Target, a bacterial arsenate reductase: MSGQVTIYHNPRCGKSRDTLKLIEDKGISPAIVEYLKEPPSAAELTRILGLLGKRPAEILRKKEAAEAGIDPAGLDDDALIRAMVANPIVIERPIVVTDTKAALGRPPESVLAIL

Starting antibody Fv, numbered sequentially along each chain: VH: QVQLPESGPRLVKPSETLSLTCSVSGESNSSRDSEWTWIRQHPGKGLEWIGNINQVGLTFYSPSLKTRLTISIDTSKNQFYLRLNSATAADTAVYYCARDSSQKISGKGLYEVIDVWGQGTTVTVSS VL: DIVMTQSPLSLPVTPGEPASISCRSSQSDDDDDDGAQVDWYLQKPGQSPQLLIYLASNRLSGVPDRFSGSGSGTYFTLKISRVEAEDVGVYYCMQTNIKYDTFGQGTKVEIK

Structure prediction before any mutation:
């Protein structure tokens, strides 16, 4: 199905909730992935980063990374991606993904451009 | 409906490990929609959140307990567990297991609530 | 670490009078949130706690409209417009954030 929409969601996060509401208000029923319960694979995160046009350090939550002992300056991108999927709290959220595009919902309205 | 009986030794000696089991009934603890939570209440005092675990073993712990705390899950037995090492008298409490549910709420999106509580079990740490 | 501070800790009330309980967080959540998610629980004598108010101001279905919640940032309030005998017990606020949950100390509401 063309136009499948997925949201990588944290229900404890206000921007994640607001983004989901915007998607649903567009009449879209997205696939909801609670990435803290079911972390993406390293391959899946690599694909998402490619769609975002971002390197993994650009979606790293710095406070949570520091608490987990993850220093992006000491890791190449593949090593950082592996650390992020092993410690999914460090992944910035929400991320909205279609077949061909992705957007970070910060601010939530940014995802409207890819819907 | 979902029930969450707590079980385990009611008396624990100082320096030993406090170990409790929560037996989940009425729902599989492998559900992606739920997290499984431990909370305690000291005598004559208030509630203290201990930590939680999801169906794949991802845990979050209270900062004050995390160095002594292990929460684990067994989806084949529909149980989750609390281990608190190096028990002291300060660990004497009523221990509750509970369910956090991710529920869709109209106009709000997804929201987590602690919607099911066990009846509680008293654990005394004393020589 | 986040500390939730409730005031007052003990609240004797006369039936039919209003009651107000406050809850203050020592920190907001991280700066990319809309503020802490705060829920309110009541533990009636001899019972397990039960949810009353979620997301600061939303009553759970079946909770009487005399209960209301408000607040944002680090300061939250639960109000009972007219206390009834069935409202006695200990009220707890709880902050939910992306790392862990934290209860306040509780406020014991009792009939004087």
């Amino acid at each position: 199905m063309s136009g499948q929409v997925t949201i990588y969601h944290n229900p404890r996060c206000g921007k994640s909730r607001d983004t989901l509401k915007l998607i649903e208000d567009k009449g879209i029923s997205p696939a909801i992935v609670e990435y803290l319960k079911e972390p993406p694979s390293a391959a899946e995160l690599t694909r998402i980063l490619g769609l975002l046009g971002k390197r993994p350090a650009e979606i790293l939550r710095k406070k949570e990374a520091a608490e987990a002992g993850i220093d992006p300056a000491g890791l190449d991108d593949d090593a950082l991606i592996r650390a992020m999927v092993a410690n999914p709290i460090v992944i910035e959220r929400p991320i909205v993904v279609t077949d061909t595009k992705a957007a970070l919902g910060r601010p939530p309205e940014s995802v409207l451009a890819i819907l | 409906q979902v029930q969450l009986p707590e079980s385990g030794p009611r008396l624990v000696k100082p320096s030993e490990t406090l170990s409790l089991t929560c037996s989940v009934s009425g729902e599989s603890n492998s559900s992606r929609d739920s997290e499984w939570t431990w909370i305690r209440q000291h005598p004559g005092k208030g509630l203290e959140w201990i930590g939680n675990i999801n169906q794949v073993g991802l845990t979050f712990y209270s900062p004050s307990l995390k160095t002594r705390l292990t929460i684990s899950i067994d989806t084949s037995k529909n149980q989750f567990y609390l281990r608190l090492n190096s028990a002291t008298a300060a660990d004497t409490a009523v221990y509750y297991c509970a369910r956090d549910s991710s529920q869709k709420i109209s106009g709000k999106g997804l929201y987590e609530v602690i919607d099911v509580w066990g009846q509680g079990t008293t654990v005394t740490v004393s020589s | 670490d986040i500390v939730m501070t409730q005031s007052p800790l003990s609240l004797p009330v006369t039936p039919g009078e209003p009651a107000s309980i406050s809850c203050r967080s020592s920190q907001s959540d991280d700066d990319d949130d809309d503020g802490a998610q705060v829920d309110w629980y009541l533990q009636k004598p001899g019972q397990s706690p039960q949810l009353l108010i979620y997301l600061a101001s939303n009553r759970l279905s079946g909770v009487p409209d005399r209960f209301s919640g408000s607040g944002s940032g680090t300061y939250f309030t639960l109000k009972i417009s007219r206390v009834e005998a069935e409202d006695v017990g200990v009220y707890y606020c709880m902050q939910t954030n992306i790392k862990y949950d934290t209860f306040g100390q509780g406020t014991k509401v009792e009939i004087k």

All structures and binding changes here are computed predictions rather than measurements.

Problem: Does pairing VL D32N with VL I98V favour binding or disfavour it?

Solution: Disfavours it, by prediction. In the starting design, D32 in CDR-L1 forms salt bridges with the target's R61 and R106, while I98 in CDR-L3 rests against its R12 and R93. The mutations remove a charge and a methyl group, but the variant cannot be placed reliably, so its contacts are unknown. The start remains the working design.

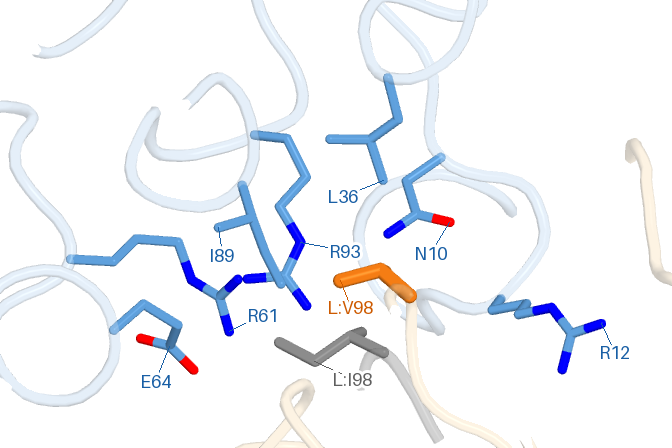
VL I98V, with the old side chain in gray, the new in orange, and target residues including R12 and R93 in blue. Only one of the repeated predictions is pictured each time, with dashes for its possible hydrogen bonds; some don't hold up in repeat predictions, and the text doesn't count them.

Problem: Gain, loss or no change from VH F60I with VH E112Q?

Solution: A predicted loss. F60 in CDR-H2 lies against target I89, and E112 in CDR-H3 contacts target P11 and pairs with R12, though it also sits near the like-charged E34. Isoleucine gives up the aromatic ring and glutamine cannot form a salt bridge. With no dependable model of the complex, neither can be singled out.

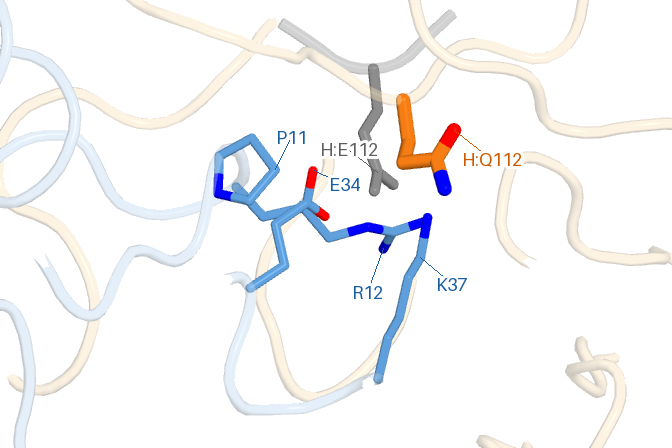
VH E112Q beside target P11, R12 and E34.

Problem: Do VH R32Y and VH F60V reduce the binder's affinity for the target?

Solution: Yes, they are predicted to reduce it. R32 in CDR-H1 makes a salt bridge with target E38 and a backbone hydrogen bond to K37. Tyrosine lacks that positive charge, and valine has less reach than phenylalanine toward target I89. Either might matter, but how this variant sits is uncertain.

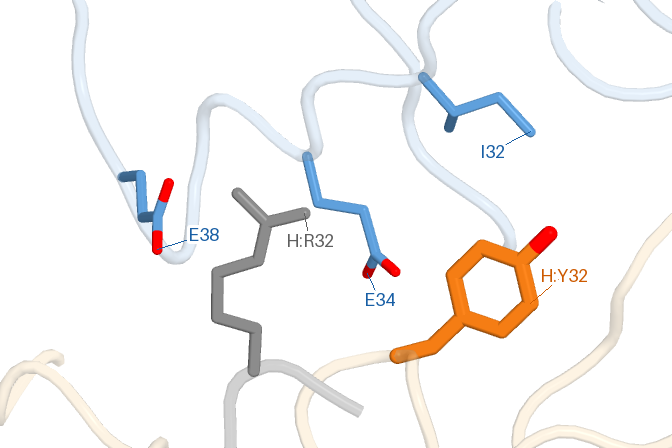
VH R32Y, laid onto the earlier design's pose, near target I32, E34 and E38.

Problem: Is the variant with VL D32Q and VL D34H a weaker or stronger partner for the target?

Solution: Weaker, the prediction suggests. Replacing D34 could ease repulsion from the target's D18, whereas replacing D32 removes the charge that pairs with its R61 and R106. No clear binding arrangement emerges to show how these two CDR-L1 changes play out.

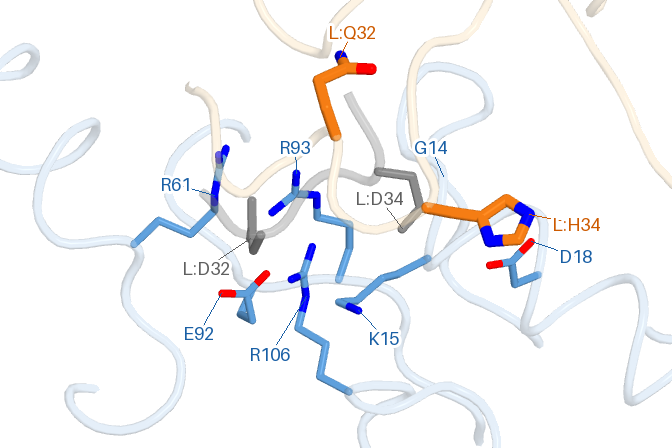
VL D34H and D32Q with target D18, R61 and R106.

Problem: For my report, what is the expected effect of VH R32Q, VL T96Q and VL K99E on binding?

Solution: They are expected to diminish it. VH R32 and VL K99 pair with the target's E38 and E67 respectively, and VL T96 leans on its R12. Neutralising one positive charge and reversing another plausibly suits those acids poorly, although the new geometry is too uncertain to confirm this.

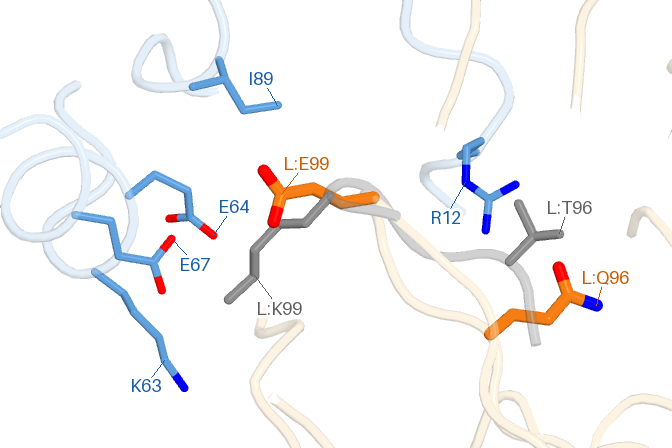
VL K99E and T96Q near target R12, K63, E64 and E67.

Problem: Thinking about VH L110Y, VL D33Q and VL I98K for the binder. Worth it?

Solution: Probably not; binding is predicted to fall. VH L110 nestles against target H9 and P11, while VL D33 only grazes C13, G14 and K15. Lysine at VL 98 would bring a positive charge next to target R12 and R93. Repulsion is a reasonable guess, but there is no trustworthy pose to check it against.

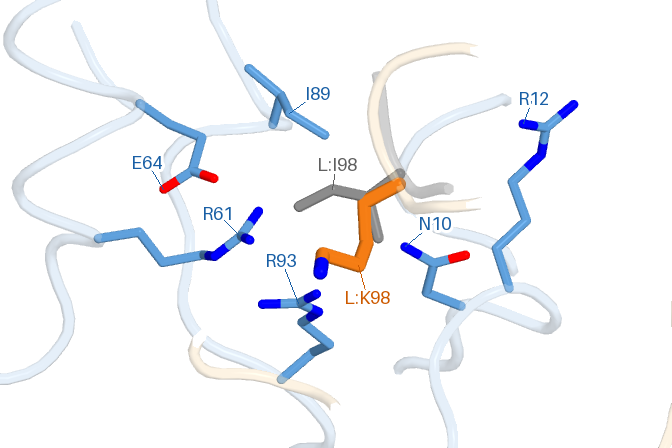
VL I98K among target R12, R61, E64 and R93.

Problem: Do VH G107A, VH K108S and VL D33S favour binding or disfavour it?

Solution: They favour it, by a large predicted margin, and all three enter the working design. K108 in CDR-H3 only brushed target R17, whereas serine hydrogen-bonds to the helix residue E24 through both side chain and backbone. VH S106 and the backbone of VH G109 also bond to E24, and VL D31 gains a salt bridge with target R93. VH A107 makes little contact and VL S33 none that lasts, while VH N54 lets go of target L36 and K37. The bonds around E24 probably outweigh such losses, though the three mutations share the credit.

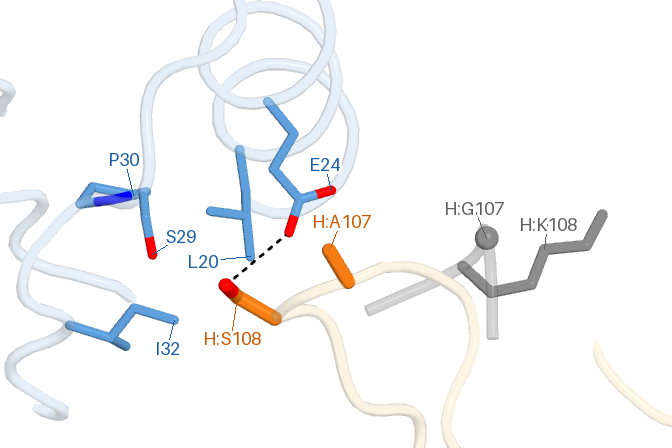
VH K108S and G107A near target L20, E24 and I32, with the old binder laid onto the new pose.

Problem: Gain, loss or no change from VH F60L with VL D32N?

Solution: A predicted gain, and both are carried forward. Leucine at VH 60 settles against target R12, where phenylalanine lay against I89. VL D32 by now only skims target R61, so its charge may be dispensable, and the asparagine just reaches K15. VL Q37 gains a hydrogen bond to the backbone of target R12, while VH G109 loses its bond to E24 and VL I98 its contact with R93. A better fit around R12 may explain the gain.

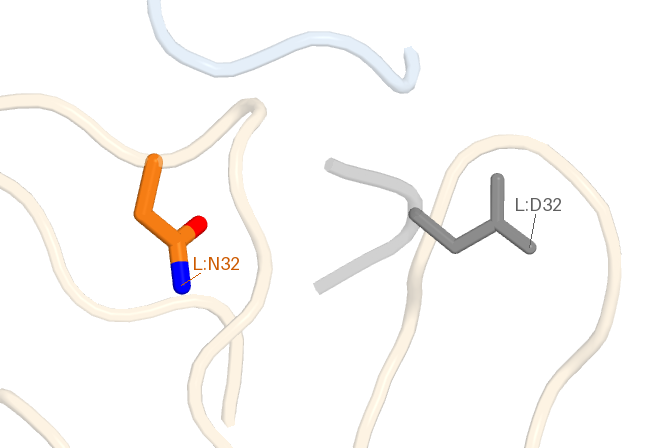
VL D32N, with the old binder laid onto the new pose and no target residue close enough to draw.

Problem: Do VH L58V and VL D31E reduce the binder's affinity for the target?

Solution: Yes, modelled affinity drops. L58 in CDR-H2 sits against target L36, which the shorter valine scarcely reaches. The acid at VL 31 has only glancing contact with target arginines before and after, and VH R32 loses its backbone bond to target K37. Thinner hydrophobic contact is a plausible cause.

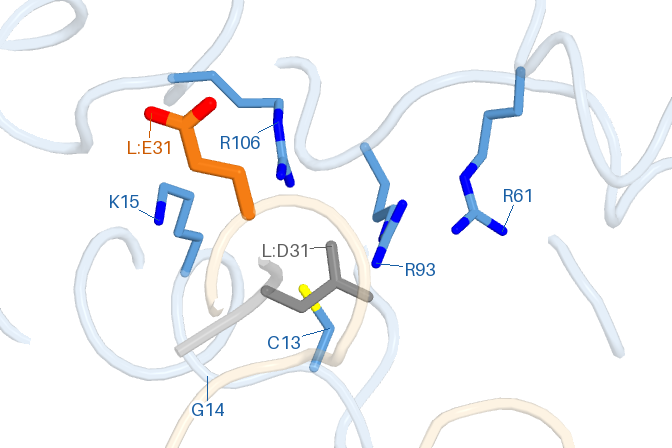
VL D31E near target R61, R93 and R106.

Problem: Is the variant with VH I105T, VL L55I and VL Y100R a weaker or stronger partner?

Solution: Much weaker, as modelled. VH 105 and VL 55 lose their faint contacts with target R17, and VL R100 puts a positive charge near target R12. The binder shifts, gaining some contacts, including a salt bridge from VH D100 to R12. It loses the VH L60 contact with R12 and hydrogen bonds from VH S106 and S108 to target E24, apparently a poor exchange.

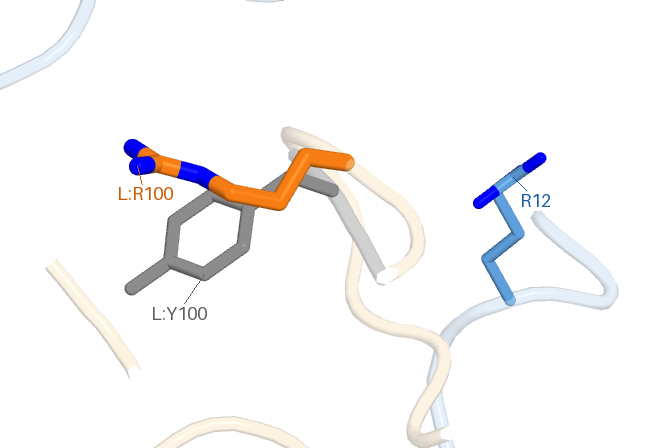
VL Y100R beside target R12.

Problem: A short answer, if you would: what is the expected effect of VH G109V and VL Q37D?

Solution: They are expected to enhance binding, and both join the working design. Glycine at VH 109 hardly met the target's helix, but valine fits against its R17, L20 and K21, where leucine and the long stems of the basic residues offer a nonpolar surface. Aspartate at VL 37 trades a hydrogen bond to the target's R12 backbone for a salt bridge with R17. VH S106, S108 and L58 add contacts with target K21, L20 and K37 respectively, while VH R32 loses its bond to K37. Either mutation, or both, could be responsible.

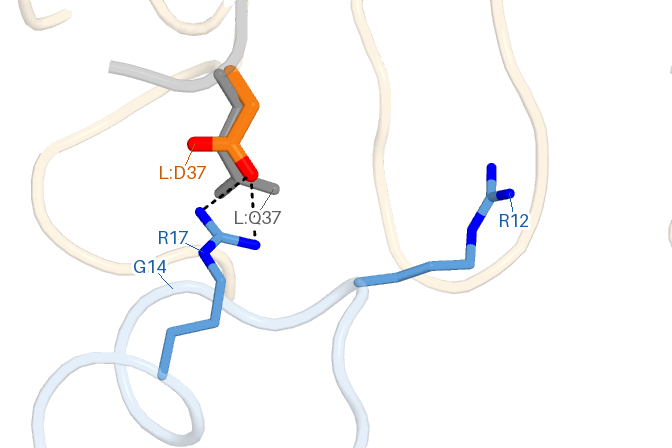
VL Q37D with target R12, G14 and R17.

Problem: Thinking about VH Q55N and VH S102E. Worth it?

Solution: Probably not; binding is predicted to fall sharply. Shortening VH 55 removes a slight contact with target K37. S102 had no lasting contact, and glutamate there comes close to the target's E34, which probably repels it. VH R32 regains bonds to target K37 and E38, but VL D31 nears the like-charged E92 and VL K99 loses its salt bridge with E67.

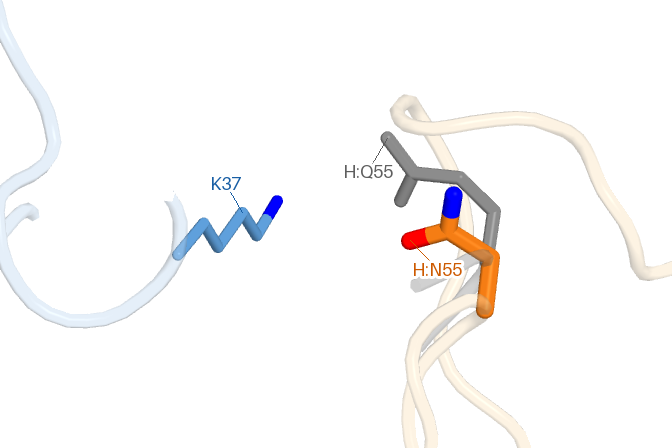
VH Q55N beside target K37.

Problem: Do VH S108P and VL K99L favour binding or disfavour it?

Solution: They strongly disfavour it in the prediction. Proline lies against target L20, E24 and I32, but has neither the hydroxyl nor the backbone NH that serine offers E24, and VH S106 loses its bond there too. Leucine at VL 99 still touches target E64 but gives up salt bridges with E64 and E67. Nonpolar contact seems a poor substitute for these polar bonds, even with VH K66 now pairing with E67.

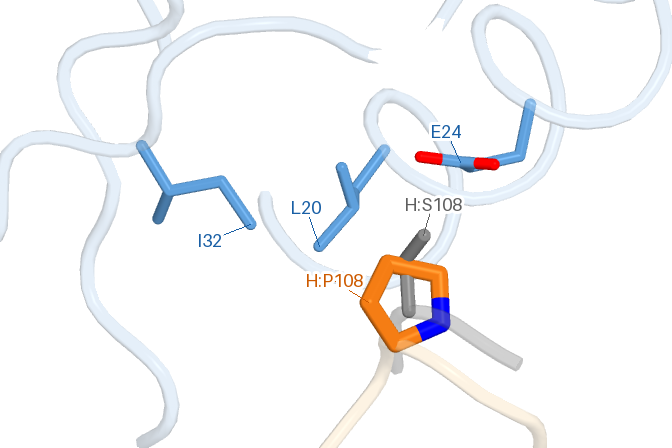
VH S108P with target L20, E24 and I32.

Problem: Gain, loss or no change from VH N52W with VL D37Y?

Solution: A large predicted loss. VH N52 was on the fringe of target R12, and VL D37 formed a salt bridge with R17. Neither aromatic replacement finds a stable contact. Losing the R17 pairing is a likely contributor, and new salt bridges from VH E35 and K66 to target K37 and E67 do not make up the difference.

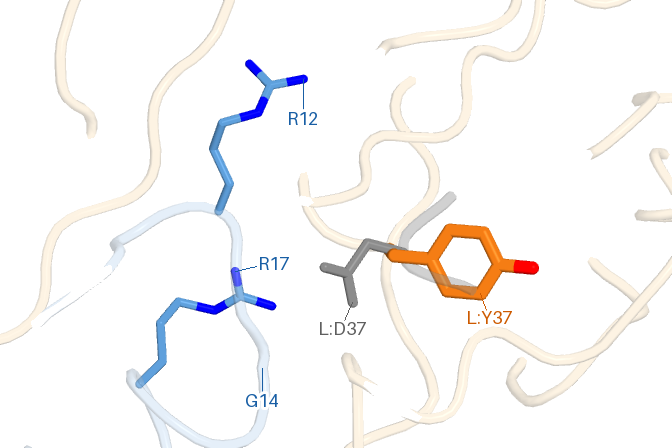
VL D37Y near target R12, G14 and R17.

Problem: Do VH S106E, VH S108G and VL D31Y reduce the binder's affinity for the target?

Solution: Yes, predicted affinity falls steeply. In the working design both serines hydrogen-bond to target E24, and VL D31 pairs with target R61 and R93. The mutations remove both hydroxyls, introduce an acid where E24 could repel it, and take away the arginines' partner. Any of these could hurt, but the variant has no well-defined placement to examine.

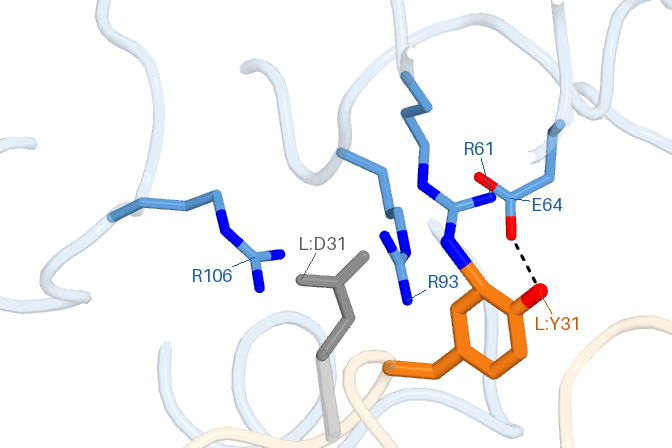
VL D31Y among target R61, E64, R93 and R106.

Problem: Is the variant with VH L58I, VH A107G and VL S33D a weaker or stronger partner?

Solution: Apparently neither; predicted binding is about the same, and the working design stays. Isoleucine keeps contact with target K37 but not L36, glycine grazes E24 as alanine did, and VL D33 gains a salt bridge with K15. That may offset what VH S106 loses at target K21 and E24, and VH S108 at L20. Two of these mutations undo the companions of VH K108S, hinting that the serine mattered most in that earlier gain.

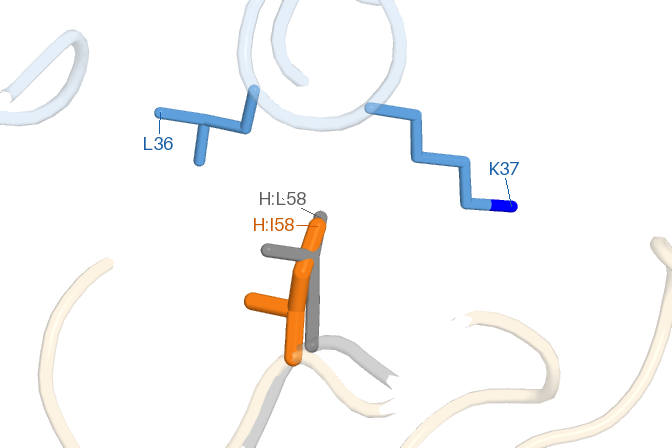
VH L58I beside target L36 and K37.

Problem: Briefly, please: what is the expected effect of VH L58V, VH S108P and VL S33D?

Solution: They are expected to diminish binding greatly. Valine keeps only a trace of contact with target L36, and VL D33 this time forms no salt bridge with K15. Proline merely skims target L20 and E24, and the hydrogen bonds from VH 108 and 106 to E24 vanish. Every design that replaces VH S108 fares much worse, which suggests it is an anchor, although it is never changed alone.

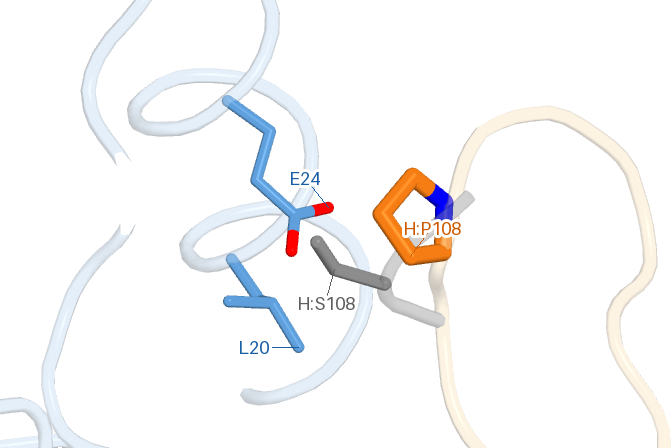
VH S108P near target L20 and E24.

The best design overall carries VH F60L, G107A, K108S and G109V with VL D32N, D33S and Q37D. It is predicted to bind far better than the start, through a confidently modelled interface.

Its sequence: VH: QVQLPESGPRLVKPSETLSLTCSVSGESNSSRDSEWTWIRQHPGKGLEWIGNINQVGLTLYSPSLKTRLTISIDTSKNQFYLRLNSATAADTAVYYCARDSSQKISASVLYEVIDVWGQGTTVTVSS VL: DIVMTQSPLSLPVTPGEPASISCRSSQSDDDNSDGADVDWYLQKPGQSPQLLIYLASNRLSGVPDRFSGSGSGTYFTLKISRVEAEDVGVYYCMQTNIKYDTFGQGTKVEIK

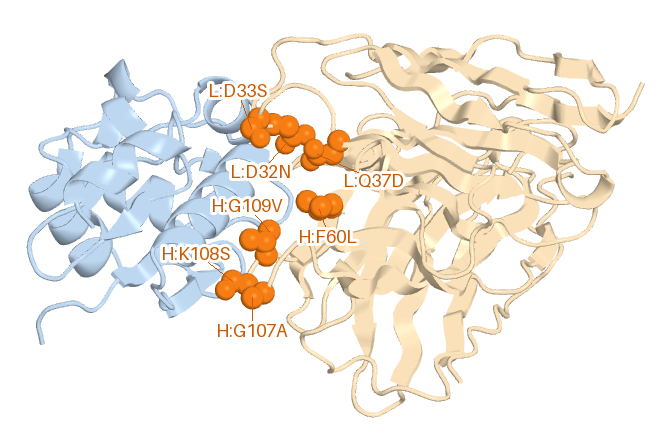
The final complex, with the target pale blue, the binder pale orange, and side chains that differ from the start as orange spheres.

Against this target, the predictions favour a CDR-H3 that fits closely along the helix bearing R17, L20, K21 and E24. That means small hydrogen-bond donors facing E24, serine at VH 108 especially and also at VH 106, with a compact hydrophobic valine at VH 109 and VH Y111 against R17. They also favour surrounding target R12, with nonpolar contact from VH L60 and VL I98, backbone hydrogen bonds from VL N97 and Y100, and a salt bridge from VL D101.

Around these two sites, the favoured charges complement the target's: aspartate at VL 37 for R17, aspartate at VL 31 for R61 and R93, and lysine at VL 99 for E64 and E67. Aliphatic VH V56 and L58 cover the target's loop at L36 and K37.

The predictions argue against proline or glycine at VH 108, acids at VH 102 or 106 near the target's glutamates, extra positive charge at VL 98 or 100 beside R12, a short valine at VH 58, and aromatic or aliphatic replacements for the salt-bridging residues. Since every design combines mutations, each single-position preference remains an inference.